Fitting a nanobody to a clostridial anti-sigma factor antagonist

The target was an anti-sigma factor antagonist from Clostridia, possibly a single domain of the full protein. The site was a group of helices and neighboring loops, with hydrophobic, polar and charged side chains.

Target sequence: MSGELNIKEENLGDSIEVYLDGEVDIYTSQRLKDKLYGIIEKNQLDLRINCRDLSYIDSTGLGIFVGALKKAKQNGKSIYISELKENIKKLFMITGLDKLFIIEE

Starting nanobody: QVQLVESGGGLVQAGGSLRLSCAASGSISSQNGMGWYRQAPGKQRELVAAISRKGETAYADSVKGRFTISRDNAKNTVYLQMNSLKPGDTAVYYCNLLQVEDYELIIYWGQGTQVTVSS

Folding the sequences together gives this model.
């Protein structure tokens, strides 16, 4: 499962929900970047990222999340992140990203 | 710009200990995270441990209880105390520093230090 990431997208009408399943690492980061940035550029809606099945993320992946937020803010929109596993949630808190994203349980 | 210099790697027998250091210099923000990643031959680079300036820590499950991350904020230096080392800990260990400026996550990496644990 190393180097695998499945990304599903669902239009909720007032937001786009994205489900991450797998790992964000050097092998999958470009796919994640292309997908998230494409969604944000195509839609002027809030982005919701469900991380229930996200098993791993490194600092490159965190950077992609931050870059996506920058793009969303250019259109006055926010990014919500839900269902983070405990270790990944700690990484957000350690880097201060919990102050930038809207983190839901 | 930030520069990171690792030291402390080497060869050690299983059950032994090593202490890694990583000194950061340059334009370091007042809010940053530091940490250690490792990469074994043929494997992905993986998180080992991370620490905030306030001392909040995160560890990979595989090292919990054996490794301790700490930092000296005055020296901008992060340490990794590695105890009860196993051959599976053999890897190049990379220090990193993460800081956010204007909605940009800026990631700095060291060049790595080899840790080899013989059985």
């Amino acid at each position: 499962m190393s180097g695998e990431l499945n990304i599903k997208e669902e239009n909720l009408g007032d937001s786009i929900e994205v489900y991450l399943d797998g790992e964000v690492d050097i092998y999958t980061s470009q796919r994640l970047k292309d997908k998230l940035y494409g969604i944000i550029e195509k839609n002027q809606l809030d982005l919701r990222i469900n991380c229930r099945d996200l098993s791993y993320i490194d600092s490159t992946g965190l950077g992609i999340f931050v870059g996506a937020l920058k793009k969303a803010k250019q259109n006055g929109k926010s990014i919500y992140i839900s269902e983070l596993k405990e270790n990944i949630k700690k990484l957000f808190m350690i880097t201060g990203l919990d102050k930038l994203f809207i983190i839901e349980e | 710009q930030v520069q990171l210099v690792e030291s402390g790697g080497g060869l050690v027998q299983a059950g032994g200990s090593l202490r890694l250091s990583c000194a950061a210099s340059g334009s370091i923000s007042s809010q940053n995270g530091m940490g250690w990643y490792r990469q074994a031959p043929g494997k992905q680079r993986e998180l080992v441990a991370a620490i905030s300036r306030k001392g909040e820590t995160a560890y990979a499950d595989s090292v919990k209880g054996r490794f301790t991350i700490s930092r000296d904020n005055a020296k901008n230096t992060v340490y990794l105390q590695m105890n009860s080392l196993k051959p599976g800990d053999t890897a190049v260990y990379y220090c990193n520093l993460l800081q956010v400026e204007d909605y940009e996550l800026i990631i700095y990496w060291g060049q790595g230090t080899q840790v080899t644990v013989s059985s």

Residues are numbered sequentially along each chain, without an antibody numbering scheme. All structures and binding changes here came from a prediction model, and none was measured. Each trial made its replacements in the best design so far, initially the starting nanobody.

Trial 1 made L105->H in the binder's CDR3. The starting design could not be placed reliably on the target, so L105 had no known partners. The prediction was that histidine may make the binder less potent. Its placement stayed uncertain, leaving no contacts to explain why.

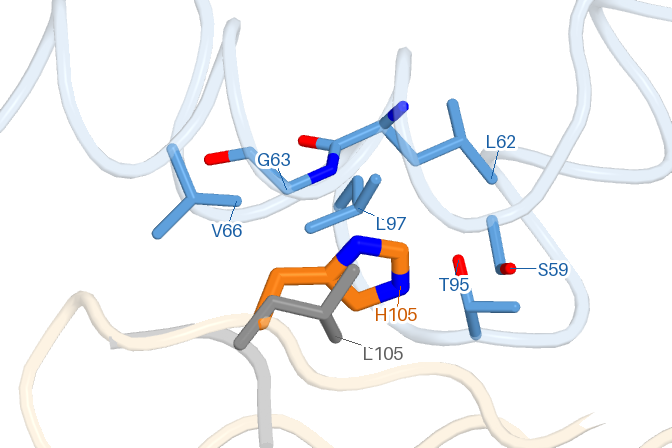
L105->H near target L62, G63 and V66, with the old side chain gray, the new one orange and target residues blue. The close-ups each come from a single predicted structure, whose polar contacts are dashed; some don't hold up in repeat predictions, and the text doesn't count them.

Trial 2 combined S52->Y in CDR2 with Y103->H in CDR3, again with no known partners. So edited, the binder was predicted to bind less strongly. It still lacked a reliable position, and the pair alone could not assign blame.

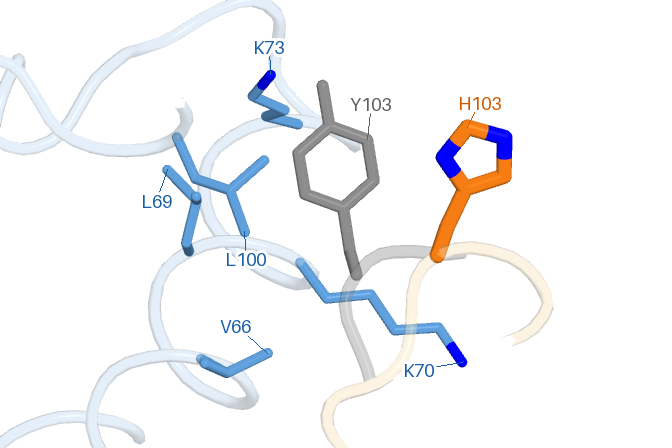
Y103->H near target V66, K70 and K73.

Trial 3 paired E104->F with I107->Y, trading an acid and an aliphatic side chain of unknown contacts for aromatic rings. We'd expect weaker binding than the starting design's. No trustworthy complex emerged to separate their effects.

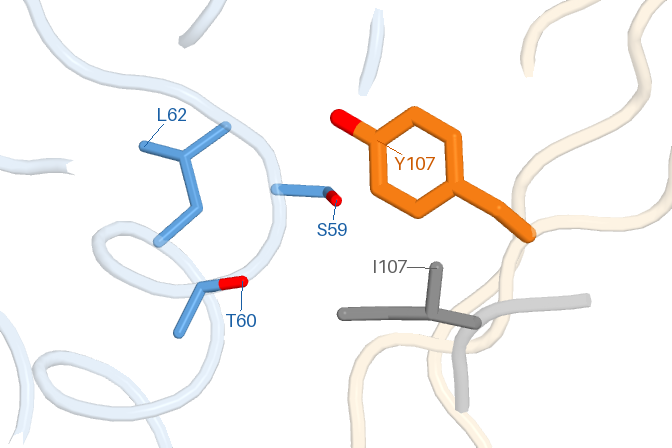
I107->Y near target S59, T60 and L62.

Trial 4 tried Q31->Y in CDR1, where the glutamine's partners were unknown. Predicted potency was about equal to the start's. The tyrosine made no consistent contact with the target and was not kept.

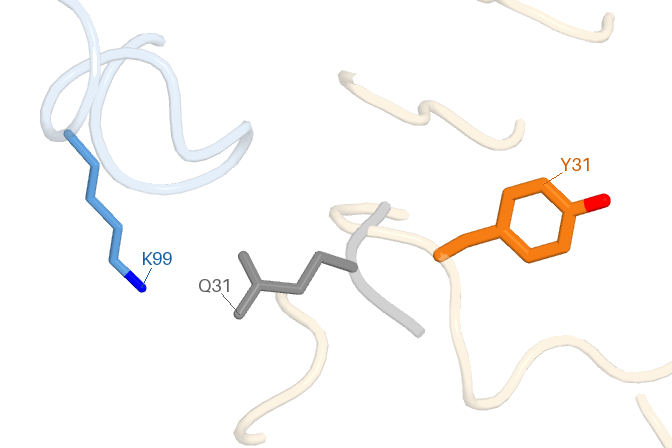
Q31->Y near target K99.

Trial 5 made A58->F in CDR2, at another residue with no established contacts. The binder was predicted to bind about as strongly as before. The ring rested against target N87, apparently to little benefit, and alanine stayed.

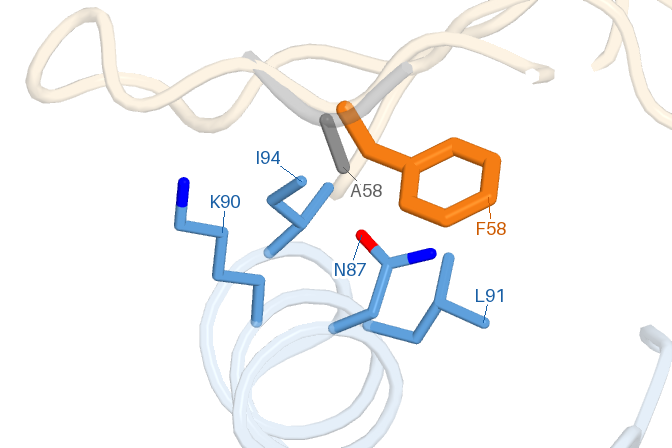
A58->F near target N87, K90 and I94.

Trial 6 used S52->A to remove a hydroxyl with no known partner. Expected binding was on par with the start's. The placement remained unresolved, and serine stayed.

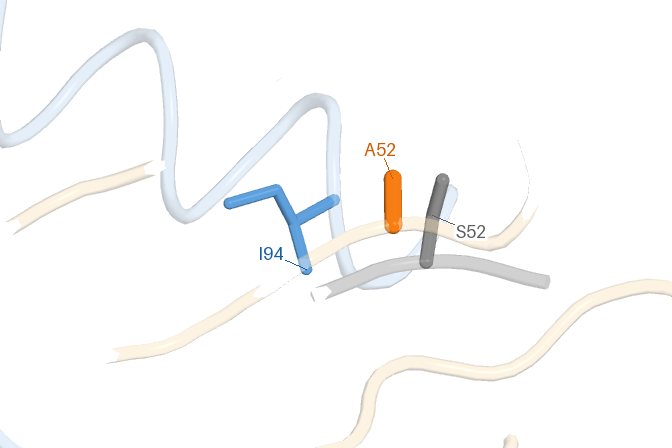
S52->A near target I94.

Trial 7 made G33->R in CDR1, where glycine had no defined contacts. The long, charged replacement was predicted to lower potency. Without a dependable complex, the cause was unclear.

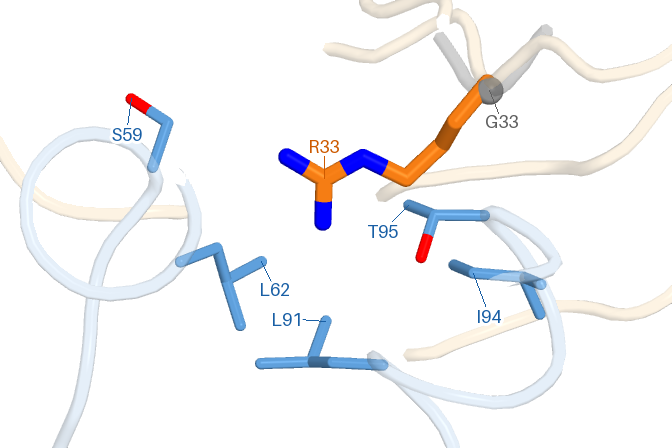
G33->R near target L91, I94 and T95.

Trial 8 tested Y103->H alone, the tyrosine's partners still unknown. The binder was predicted to bind less strongly, again with no settled position. This replacement could therefore have accounted for some or all of the loss in trial 2.

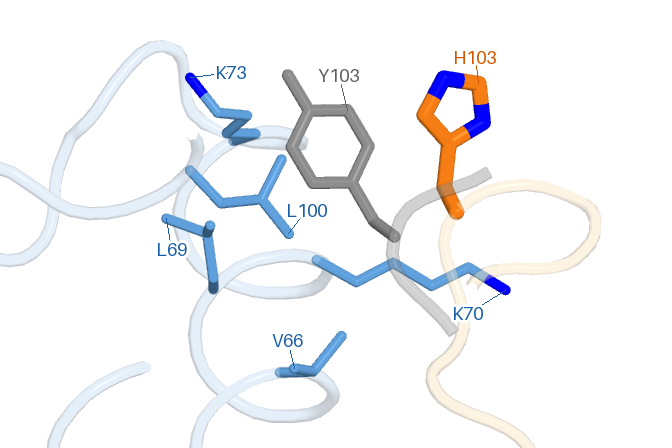
Y103->H near target L69, K70 and L100.

Trial 9 made V100->L in CDR3, at a valine with no established contacts. We'd expect far stronger binding than the start's, and this became the best design so far. The nanobody now had a well-defined position, with the leucine against target V66, L97 and L100. Leucine reaches one carbon farther than valine, which probably let it anchor the loop in this hydrophobic patch.

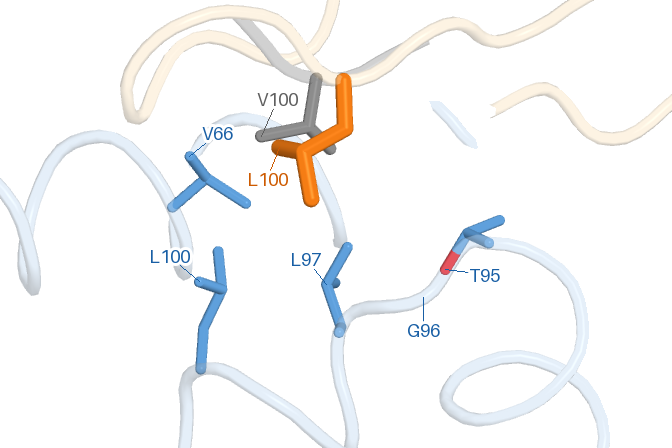
V100->L near target V66, L97 and L100.

Trial 10 made L105->F, replacing a leucine that lay against target L62, G63 and V66. Predicted potency fell sharply. The ring kept those partners and added target L97, but binder L100 lost target V66. A bulkier residue may have displaced its neighbor from the shared patch, a cost that a new backbone hydrogen bond from binder R45 to target Y56 evidently did not offset.

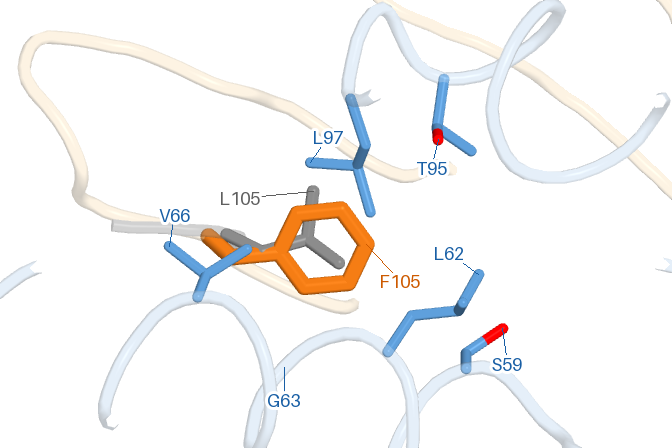
L105->F near target L62, G63, V66 and L97.

Trial 11 made I107->N, where isoleucine rested on target S59. The binder was predicted to bind much less strongly. Asparagine hydrogen-bonded to that serine, but binder Y37 and N96 lost their bonds to it, and binder L100 left target V66. The new polar group may have competed for a partner that was already well served.

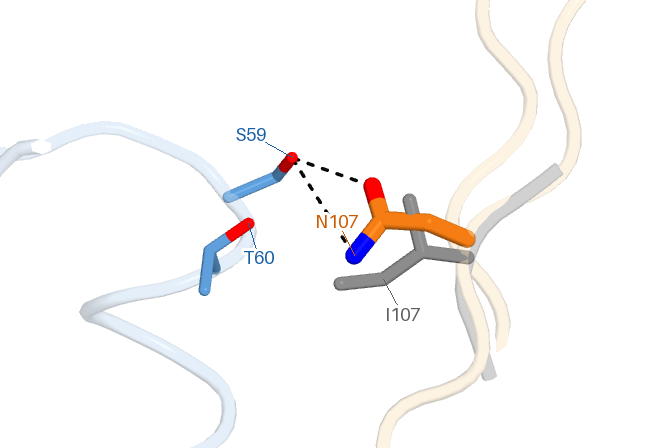
I107->N near target S59 and T60.

Trial 12 tried L98->I in CDR3, where leucine touched target S59 and T95. We'd expect weaker binding than that of the best design so far. Isoleucine kept only T95, while binder N96 lost its hydrogen bond to target S59 and binder Y103 left target K73. Branching next to the backbone may have shifted the loop.

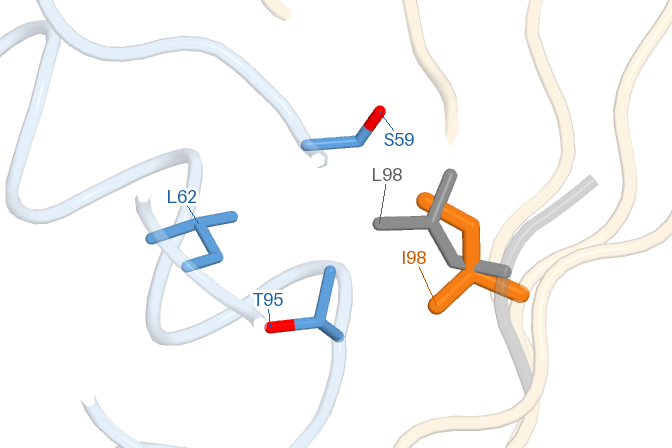
L98->I near target S59 and T95.

Trial 13 made L98->Y at the same leucine, still against target S59 and T95. The binder was predicted to be more potent, and tyrosine was carried forward. It too kept only T95, so its own contacts did not explain the gain. Elsewhere, binder Q44 gained packing and a backbone hydrogen bond with target I26, and binder L105 reached target L97. Binder Y37 lost contact with target D58 and a hydrogen bond to S59, and binder L47 left target L91. The nanobody may have settled into a better overall fit.

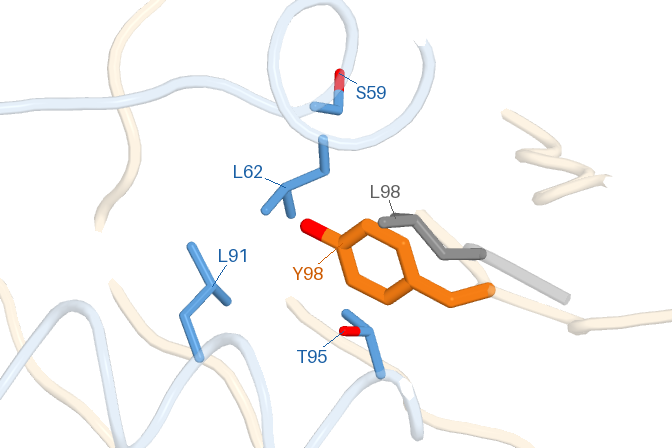
L98->Y near target S59, L62 and T95.

Trial 14 made S52->T, where serine sat against target I94. The binder was predicted to bind far less strongly. Threonine only grazed target M93 and I94, binder Q44 lost its hold on target D25 and the I26 backbone, and binder K54 came near the like-charged target K99. The extra methyl may have pushed the nanobody out of register.

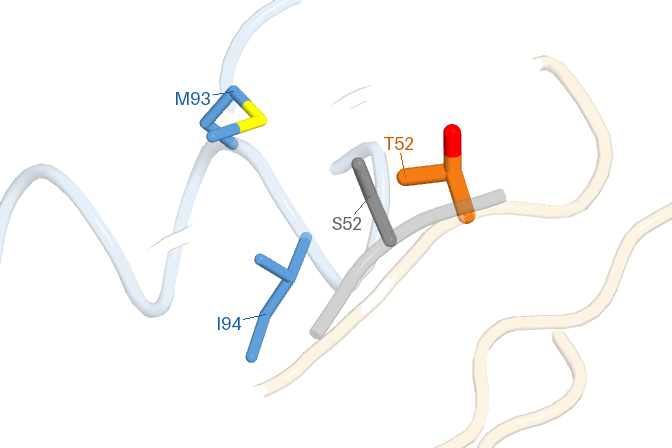
S52->T near target M93 and I94.

Trial 15 made G33->T at a glycine that just brushed target I94. Expected binding was far weaker than that of the best design so far. Threonine touched target I94 and T95 and hydrogen-bonded to the I94 backbone. However, binder Y37 lost its bond to the target S59 backbone, and binder Q44 traded target D25 and the I26 backbone for E23 and Y56. Filling this gap probably shifted the whole interface.

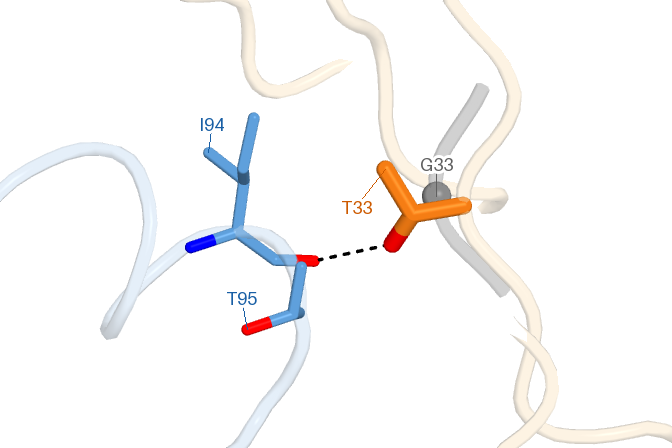
G33->T near target I94 and T95.

Trial 16 tried E56->D in CDR2, where glutamate lay along target M93 and I94. Predicted potency dropped. Aspartate scarcely reached I94, and binder Q44 lost its bond to the target I26 backbone. With the charge unchanged, glutamate's extra length was probably what mattered.

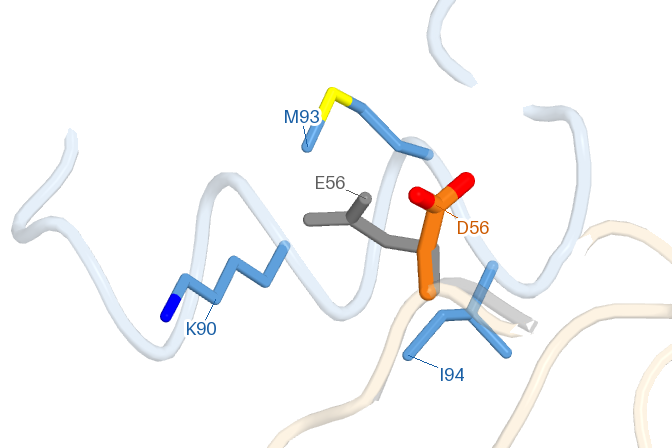
E56->D near target M93 and I94.

Trial 17 made L100->K, replacing the binder leucine that nestled against target V66, G96, L97 and L100. The binder was predicted to bind much less strongly and could no longer be placed reliably. Burying a charge in that hydrophobic patch was probably too costly.

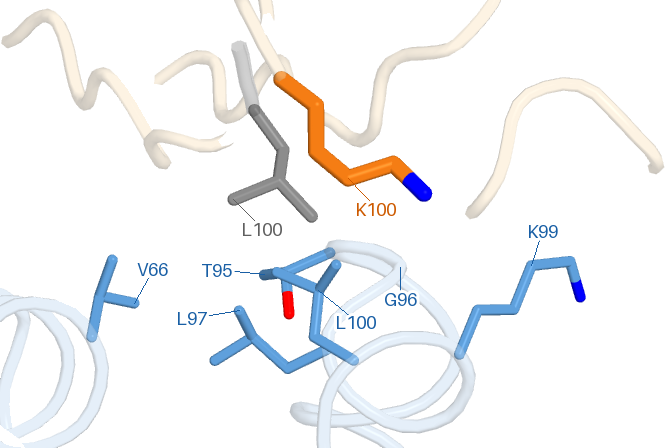
L100->K near target V66, L97 and L100.

Trial 18 combined A58->V with Y103->L. The alanine had lightly touched target N87, K90 and I94, while the tyrosine lay against target L69, K70, K73 and L100. We'd expect stronger binding, and both replacements were kept. Valine packed against target N87 and I94, and leucine retained only target L100. A snugger fit at 58 may have helped, but neither replacement was tested alone.

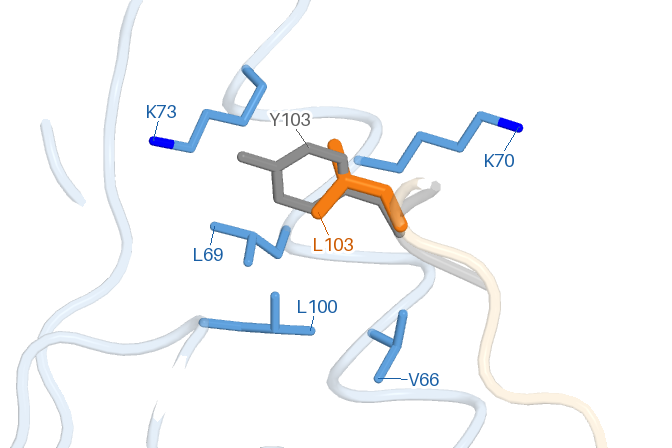
Y103->L near target L69, K70, K73 and L100.

Trial 19 paired G33->V with Y98->L. The glycine had skimmed target I94, and the tyrosine rested on target T95. Predicted potency was far lower. Valine touched target I94 and T95, and leucine moved to target S59. Despite added packing elsewhere, binder Q31 lost its hydrogen bond to target K99 and binder Q44 let go of target I26. Both replacements may have contributed, since earlier trials had favored glycine at 33 and tyrosine at 98.

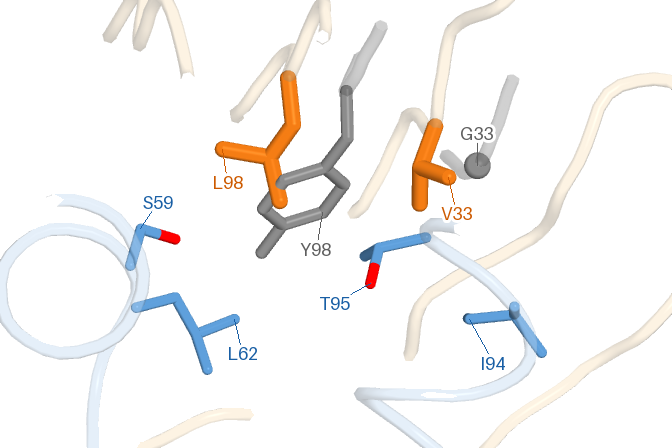
G33->V and Y98->L near target S59, I94 and T95.

The best design overall came from trial 18 and carried A58->V, L98->Y, V100->L and Y103->L. It had a confidently modelled interface and was predicted to bind far more strongly than the start.

Final nanobody: QVQLVESGGGLVQAGGSLRLSCAASGSISSQNGMGWYRQAPGKQRELVAAISRKGETVYADSVKGRFTISRDNAKNTVYLQMNSLKPGDTAVYYCNLYQLEDLELIIYWGQGTQVTVSS

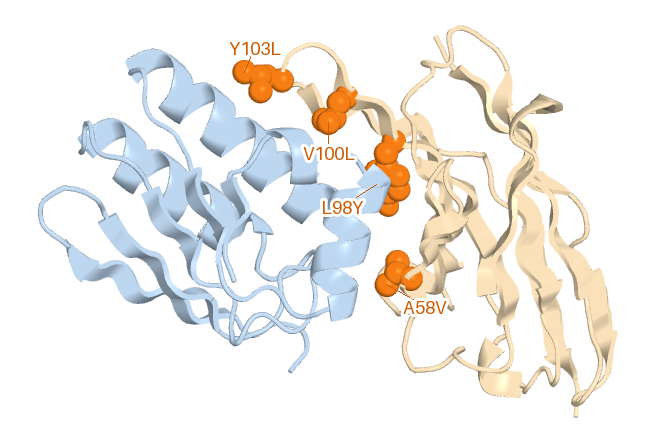
The final complex, with the target pale blue, the binder pale orange and side chains that differ from the start as orange spheres.

The predictions favored CDR3 leucines against the target's hydrophobic patch of L62, V66, L97 and L100. Leucine at binder position 100 mattered most clearly, supported by leucines at 103 and 105. They also favored tyrosine at binder 98 against target T95 and isoleucine at 107 against target S59. Around target I94, the preferred binder residues were compact (G33, A50, S52 and V58), with the longer E56 favored over aspartate.

Polar and framework contacts completed the modelled interface. Binder Q31 hydrogen-bonded to target K99, and binder E104 formed a salt bridge with target K70. Binder Y37 bonded to the target S59 backbone, binder Q44 to target S2, D25 and I26, and binder L47 lay against target Y56 and L91.

The predictions argued against a charge at binder 100, histidine at 103, histidine or phenylalanine at 105, isoleucine at 98, asparagine at 107, threonine at 52 and the side chains tried at 33. Above all, they disfavored gaining a local contact at the expense of the packing and hydrogen bonds already in place.